Researcher: A phenylalanine on a target strand lies beneath a leucine, a methionine and a tyrosine of this 74-residue helical minibinder. The target is a DUF4377 domain-containing protein from an unclassified Flavobacterium.

Target: MKSTSVSLFLALFVTLITSCSNCEDDGINVDNVAIQYRINIDEPIIAEVQYKNAAGELISEKIAGQTIHWFRTEFIDEKFLAYKKVKFYNVSSGPVNYTLRLFVDGNMIQKKEGSISPESEVTDELQYSVLD

Starting binder: SEEAFKAYVRRLVPSVMRQVDEALANHPELSEETRALLTNLKNQLQDAAANSPDSKLIRAMALYTQREIQKHLQ

This is the structural model for those sequences.
Amino acid sequence: MKSTSVSLFLALFVTLITSCSNCEDDGINVDNVAIQYRINIDEPIIAEVQYKNAAGELISEKIAGQTIHWFRTEFIDEKFLAYKKVKFYNVSSGPVNYTLRLFVDGNMIQKKEGSISPESEVTDELQYSVLD
Amino acid sequence: SEEAFKAYVRRLVPSVMRQVDEALANHPELSEETRALLTNLKNQLQDAAANSPDSKLIRAMALYTQREIQKHLQ
């Protein structure tokens, strides 16, 4: 019947037009896990931060500005040893408190707190195996 | 198709970047730390969209950024 044939063509044509529906959900799931390194501190005395990026490279950043909230987010898709190391130079007159955190997909999985005495240098680090 | 997925991701990126801008503009009560986080995620997404051929990675970054916005506006 002609109306049945037209409906079939319209259904096929709509299917072809909407074949791009795979574009938004073409079986590509989010494989990457977000690893977020955070450092919070009361005074801007961060001198240097090292962290492992998504490629497994150890990145060093010298901190030149007034930084009291430092963070980097890496997106990984395989086994990963998250690592960061921070160096503080407290040149201020009082002790300074800091917090190191590690987040996996927005959930805090490690937290470390410390204090840096006046006129002292402190180094601290966090390490965590992800997707192991 | 591969081309359609890439086109979707190209549209998604500016949409998410706009969502960050709107969150920062409309929510002055957000902490300085949260504002810095969302700005950094936006900048990272922008850099990836311009420099990475990995559309799956860019999508993951965009969706994570959206989730962080929603988390802080709850």
């Amino acid at each position: 019947m002609k109306s049945t044939s037209v409906s079939l063509f319209l259904a096929l044509f709509v299917t072809l037009i909407t074949s791009c529906s795979n574009c938004e959900d073409d079986g590509i799931n989010v494989d990457n896990v977000a690893i977020q390194y955070r450092i919070n501190i009361d005074e801007p005395i961060i001198a240097e931060v090292q962290y492992k990026n998504a490629a497994g490279e150890l990145i060093s950043e010298k901190i030149a500005g007034q930084t009291i909230h430092w963070f980097r987010t890496e997106f990984i898709d395989e086994k990963f040893l998250a690592y960061k190391k921070v160096k503080f130079y407290n040149v201020s007159s009082g002790p300074v408190n800091y917090t190191l955190r590690l987040f996996v997909d927005g959930n805090m999985i490690q937290k470390k707190e410390g204090s840096i005495s006046p006129e002292s240098e402190v180094t601290d680090e966090l390490q965590y195996s992800v997707l192991d | 198709s591969e081309e359609a997925f890439k086109a979707y991701v190209r549209r998604l990126v500016p949409s998410v970047m706009r969502q960050v801008d709107e969150a920062l503009a409309n929510h002055p009560e957000l902490s300085e730390e949260t504002r810095a986080l969302l700005t950094n995620l936006k900048n990272q997404l922008q850099d990836a969209a311009a420099n990475s051929p990995d559309s799956k990675l860019i999508r993951a970054m965009a969706l994570y950024t959206q989730r962080e916005i929603q988390k802080h506006l709850q």

Modeller: That is target F75, covered by binder L57, M61 and Y64. Every structure and binding outcome here is computed rather than measured.

Researcher: How would you classify the F5T/A60L variant?

Modeller: As affinity-reducing in the prediction. L60 in helix 3 adds packing on target F75, but T5 in helix 1 loses the phenylalanine's contact with target I28. Either edit could be responsible, and the starting design remains the baseline.

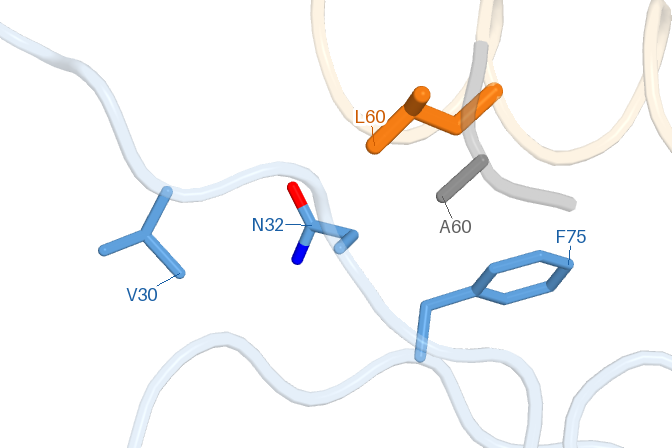
A60L beside target V30, N32 and F75, with the old side chain gray, the new one orange and target residues blue. The close-ups each come from a single predicted structure, whose polar contacts are dashed; some don't hold up in repeat predictions, and the text doesn't count them.

Researcher: Does M61Y improve or worsen binding?

Modeller: It improves predicted binding and enters the baseline. Methionine in helix 3 touches only target F75. Tyrosine keeps that contact, lies against target T73 and hydrogen-bonds to its backbone as the pose shifts. A ring tipped with a hydroxyl seems to suit a strand offering both nonpolar surface and an available backbone partner.

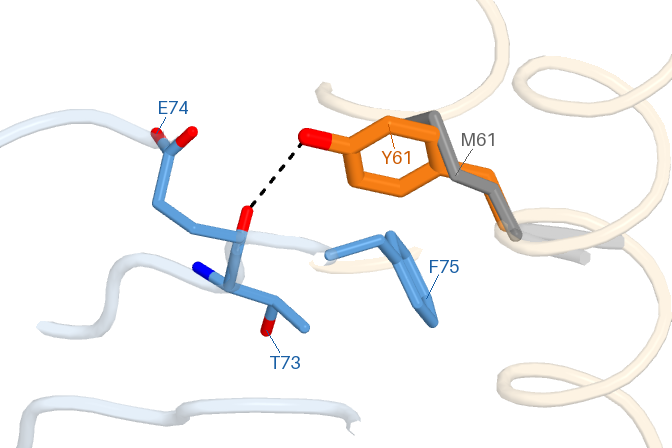
M61Y near target T73 and F75, with the old binder laid onto the new pose.

Researcher: Does A23M/I69M/Q74I tighten or loosen the complex?

Modeller: It loosens the modelled complex. None of these positions holds the target steadily, though M23 grazes target L10. Binder E33 loses its salt bridge to target R38 in a shifted pose, so the harm may be indirect.

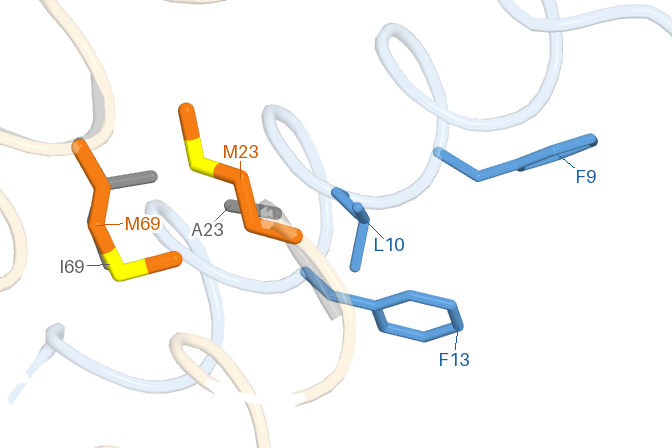
I69M and A23M with target F9, L10 and F13.

Researcher: Would Q44E/S55Y compromise the binder's hold?

Modeller: Unlikely; the predicted hold tightens, and both edits carry forward. E44 in helix 2 keeps glutamine's packing against target R72 and T73 and its hydrogen bonds to the latter's side chain and backbone. Y55 has no steady partner. A negative charge beside the target arginine may help, but neither edit is tested alone.

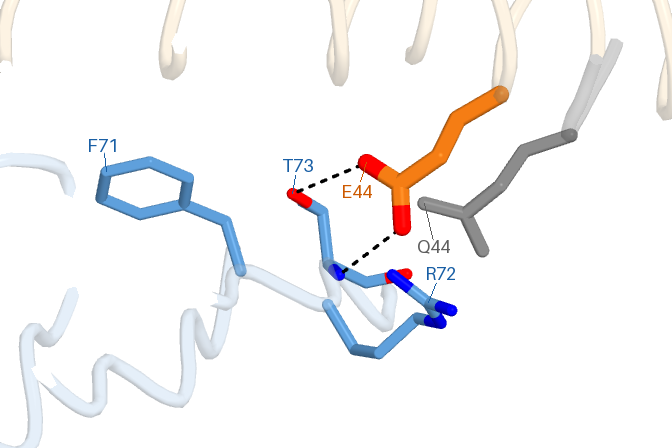
Q44E beside target F71, R72 and T73.

Researcher: Will Y8W let the binder engage more strongly?

Modeller: No, about as strongly in the prediction, so Y8 stays. This helix 1 tyrosine has no stable contact in the baseline. Tryptophan touches and hydrogen-bonds to target E24, without evident benefit.

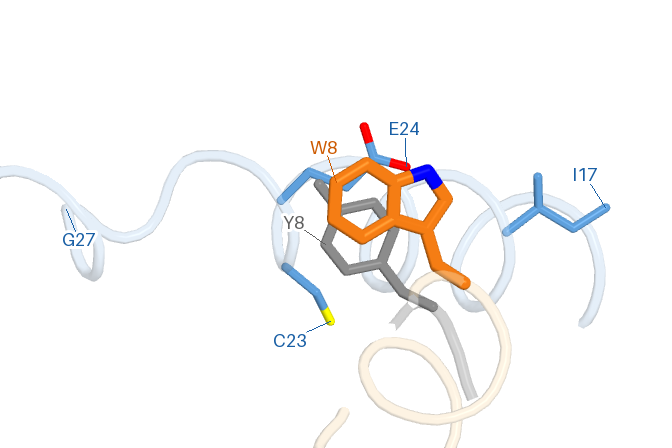
Y8W near target C23, E24 and G27.

Researcher: Would E44R make binding worse or better?

Modeller: Far worse, by prediction. No reliable pose emerges, so the new contacts are unknown. Arginine plausibly disrupts glutamate's hydrogen bonds to target T73 and brings a repelling charge toward target R72.

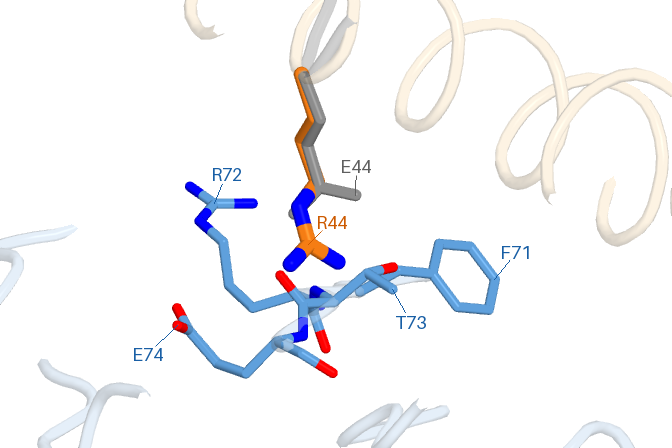
E44R near target R72 and T73, with the variant laid onto the earlier design's pose.

Researcher: How would you classify S15G/R59K/Y61M?

Modeller: As strongly affinity-reducing in the model. Position 15 makes no steady contact, and 59 only brushes the target with either side chain. M61 keeps target F75 but gives up the packing and backbone bond at target T73. That is a likely cause, though glycine could also destabilize helix 1.

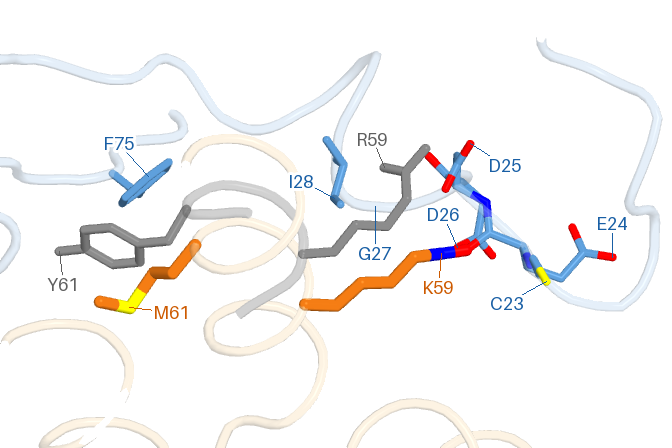
R59K and Y61M with target C23, I28 and F75.

Researcher: Does E33D/K71E improve or worsen binding?

Modeller: It worsens predicted binding. In helix 2, the shorter D33 hydrogen-bonds to target H69 but loses the salt bridge to target R101. In helix 3, E71 loses lysine's hydrogen bond to the backbone of target G106. Reduced reach, the missing donor or both may matter.

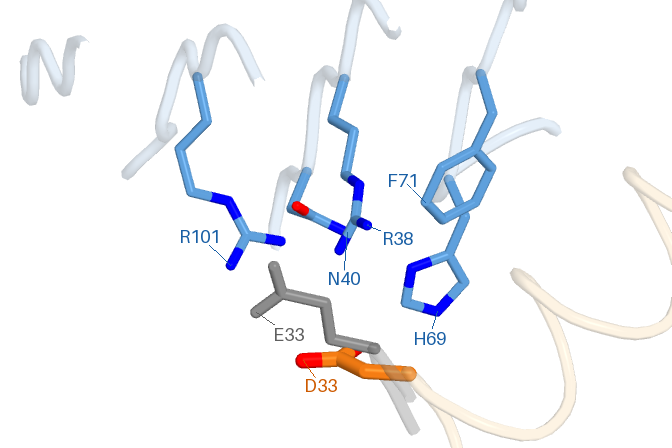
E33D among target R38, H69 and R101.

Researcher: Does L37G/Y61F tighten or loosen the complex?

Modeller: It greatly loosens the modelled complex. G37 in helix 2 loses leucine's packing against target R38 and F71. F61 lacks the hydroxyl for bonding to target T73 and, in a different pose, meets target F9, L10 and F13. Two anchors change together, so the hydroxyl's share is unclear.

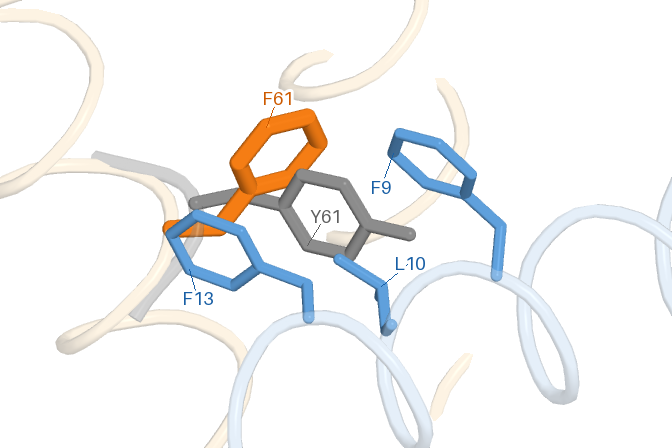
Y61F with target F9, L10 and F13, the old binder laid onto the new pose.

Researcher: Would Y61M alone compromise the hold?

Modeller: Yes, severely, according to the prediction. Methionine still reaches target F75, but the packing and hydrogen bond at target T73 disappear, as does binder N40's bond to target R72. This isolates the tyrosine's importance to the baseline.

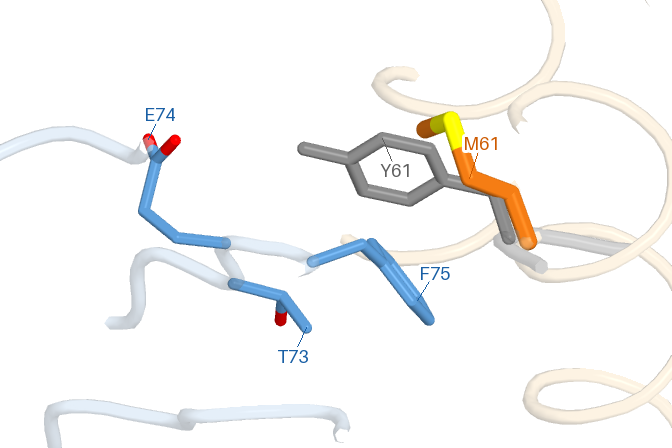
Y61M beside target T73, E74 and F75.

Researcher: Will S15N/K71R let the binder engage more strongly?

Modeller: No, predicted binding is about the same, and neither edit is kept. N15 finds no lasting partner. R71 trades the backbone bond to target G106 for packing there and sits near the like charge of target R38, an exchange that appears tolerated.

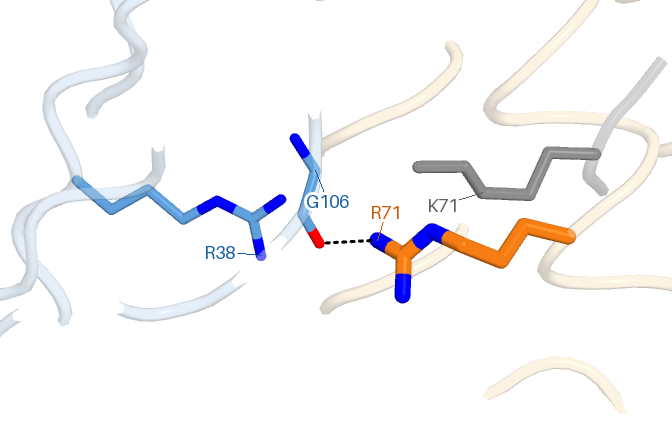
K71R near target R38 and G106.

Researcher: Would A60R/Y61M/L63K make binding worse or better?

Modeller: Worse, in the model. R60 keeps alanine's contact with target F75 and adds a backbone hydrogen bond to target N32 and a salt bridge to target D105. K63 only skims the target, while M61 again loses target T73. The drop is smaller than with Y61M alone, so the new arginine contacts may partly compensate.

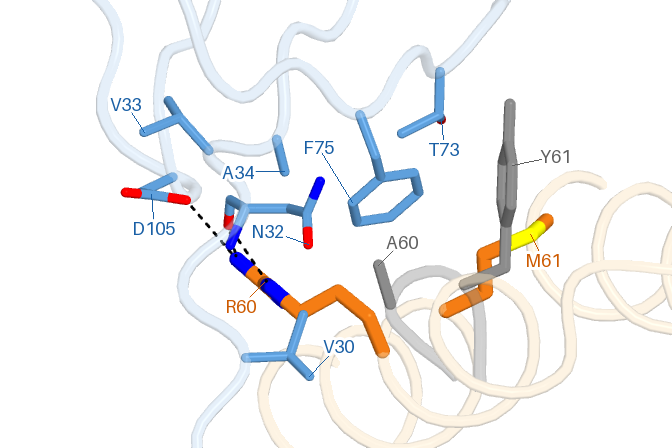
A60R and Y61M among target N32, T73, F75 and D105.

Researcher: How would you classify R18A/Y61M?

Modeller: As strongly reducing predicted affinity. Neither arginine nor alanine at 18 in helix 1 engages the target steadily, and M61 retains only target F75. Losing the tyrosine seems sufficient to explain this.

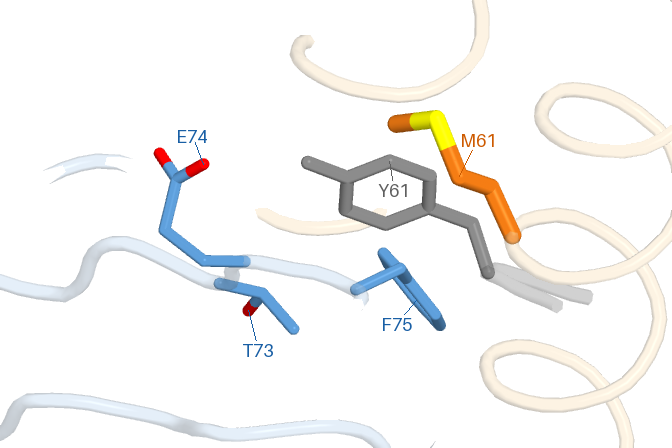
Y61M with target T73, E74 and F75.

Researcher: Does Y8W/Y64F improve or worsen binding?

Modeller: Neither; the prediction looks neutral, and the baseline stands. W8 now rests against target C20 and C23. F64 in helix 3 preserves tyrosine's packing on target A34, T73 and F75, suggesting that the ring matters more than the hydroxyl here, although the edits could offset each other.

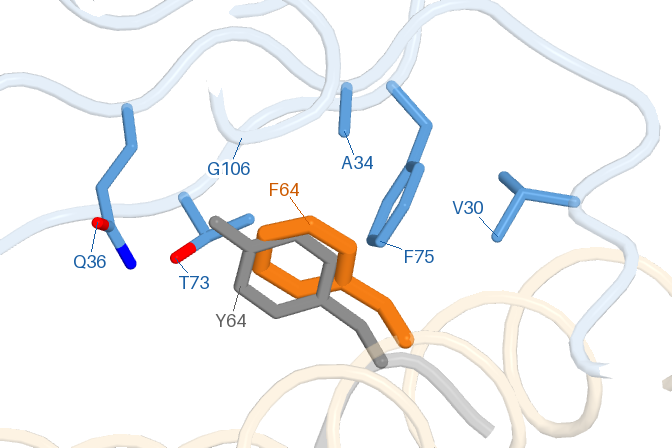
Y64F beside target A34, T73 and F75.

Researcher: Does N40T/Y61M/Q70K tighten or loosen the complex?

Modeller: It loosens the computed complex. Binder T40 in helix 2 still touches target F71 but loses asparagine's hydrogen bonds to that backbone and to target R72. M61 loses target T73, and K70 has no steady contact. The contacts do not clearly explain why this costs less than Y61M alone.

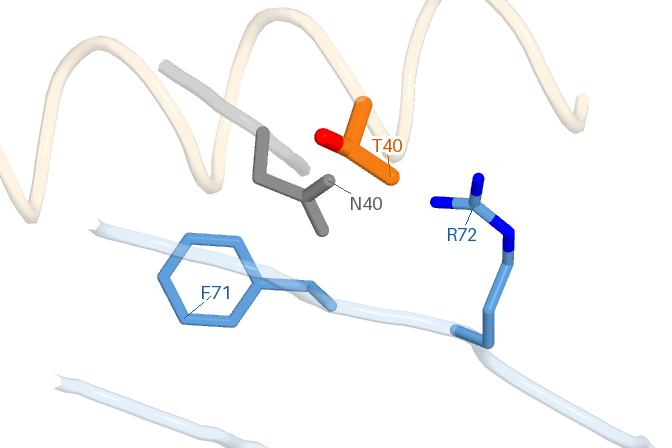
N40T beside target F71 and R72.

Researcher: Would M17I/P53D/Q70A compromise the hold?

Modeller: Unlikely; the predicted hold tightens, and all three join the baseline. These positions, in helix 1, a loop and helix 3 respectively, lack steady target contacts before and after. Elsewhere, binder E33 gains a hydrogen bond to target N40 and binder Y64 reaches target Q36, while binder N40 loses its hydrogen bonds. An effect on the binder's own shape is possible, but the contacts leave the cause open.

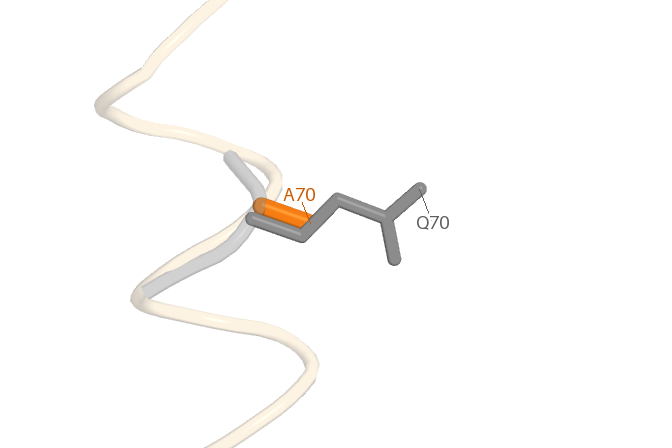
Q70A, with no target residue close enough to be drawn.

Researcher: Which design is best overall?

Modeller: The one carrying M17I/Q44E/P53D/S55Y/M61Y/Q70A. It is predicted to bind far better than the start, with a confidently modelled interface.

Final binder: SEEAFKAYVRRLVPSVIRQVDEALANHPELSEETRALLTNLKNELQDAAANSDDYKLIRAYALYTQREIAKHLQ

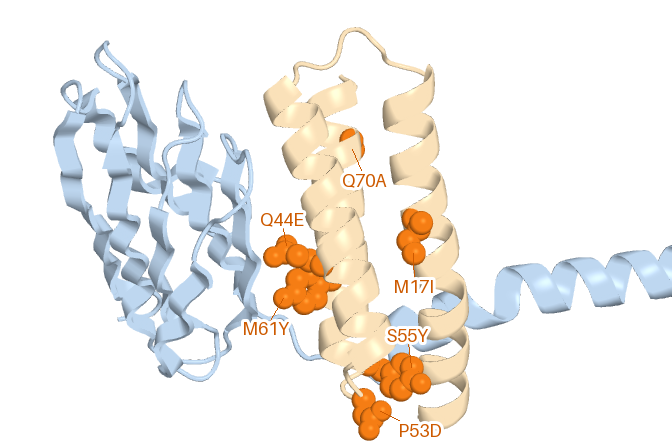
The whole final complex, target pale blue and binder pale orange, with side chains that differ from the start as orange spheres.

Researcher: What does this target want from a binder?

Modeller: The predictions favor packing and hydrogen bonding along the target strand from F71 to F75. The clearest preference is tyrosine at binder 61, spanning target T73 and F75 and bonding to the backbone. Glutamate fits at binder 44, beside target R72 and T73. Binder 64 supplies an aromatic ring, apparently either tyrosine or phenylalanine, while binder L37 and L57 cover target F71 and F75 respectively.

Around that core, the final model pairs binder E33 with target R101, binder E68 with target R38 and binder R59 with target E24, and binder K71 bonds to the backbone of target G106, though no variant isolates these. The predictions argue against methionine at 61 and arginine at 44, and against the combinations L37G/Y61F, E33D/K71E and F5T/A60L. Extra contacts from tryptophan at 8 bring no predicted gain.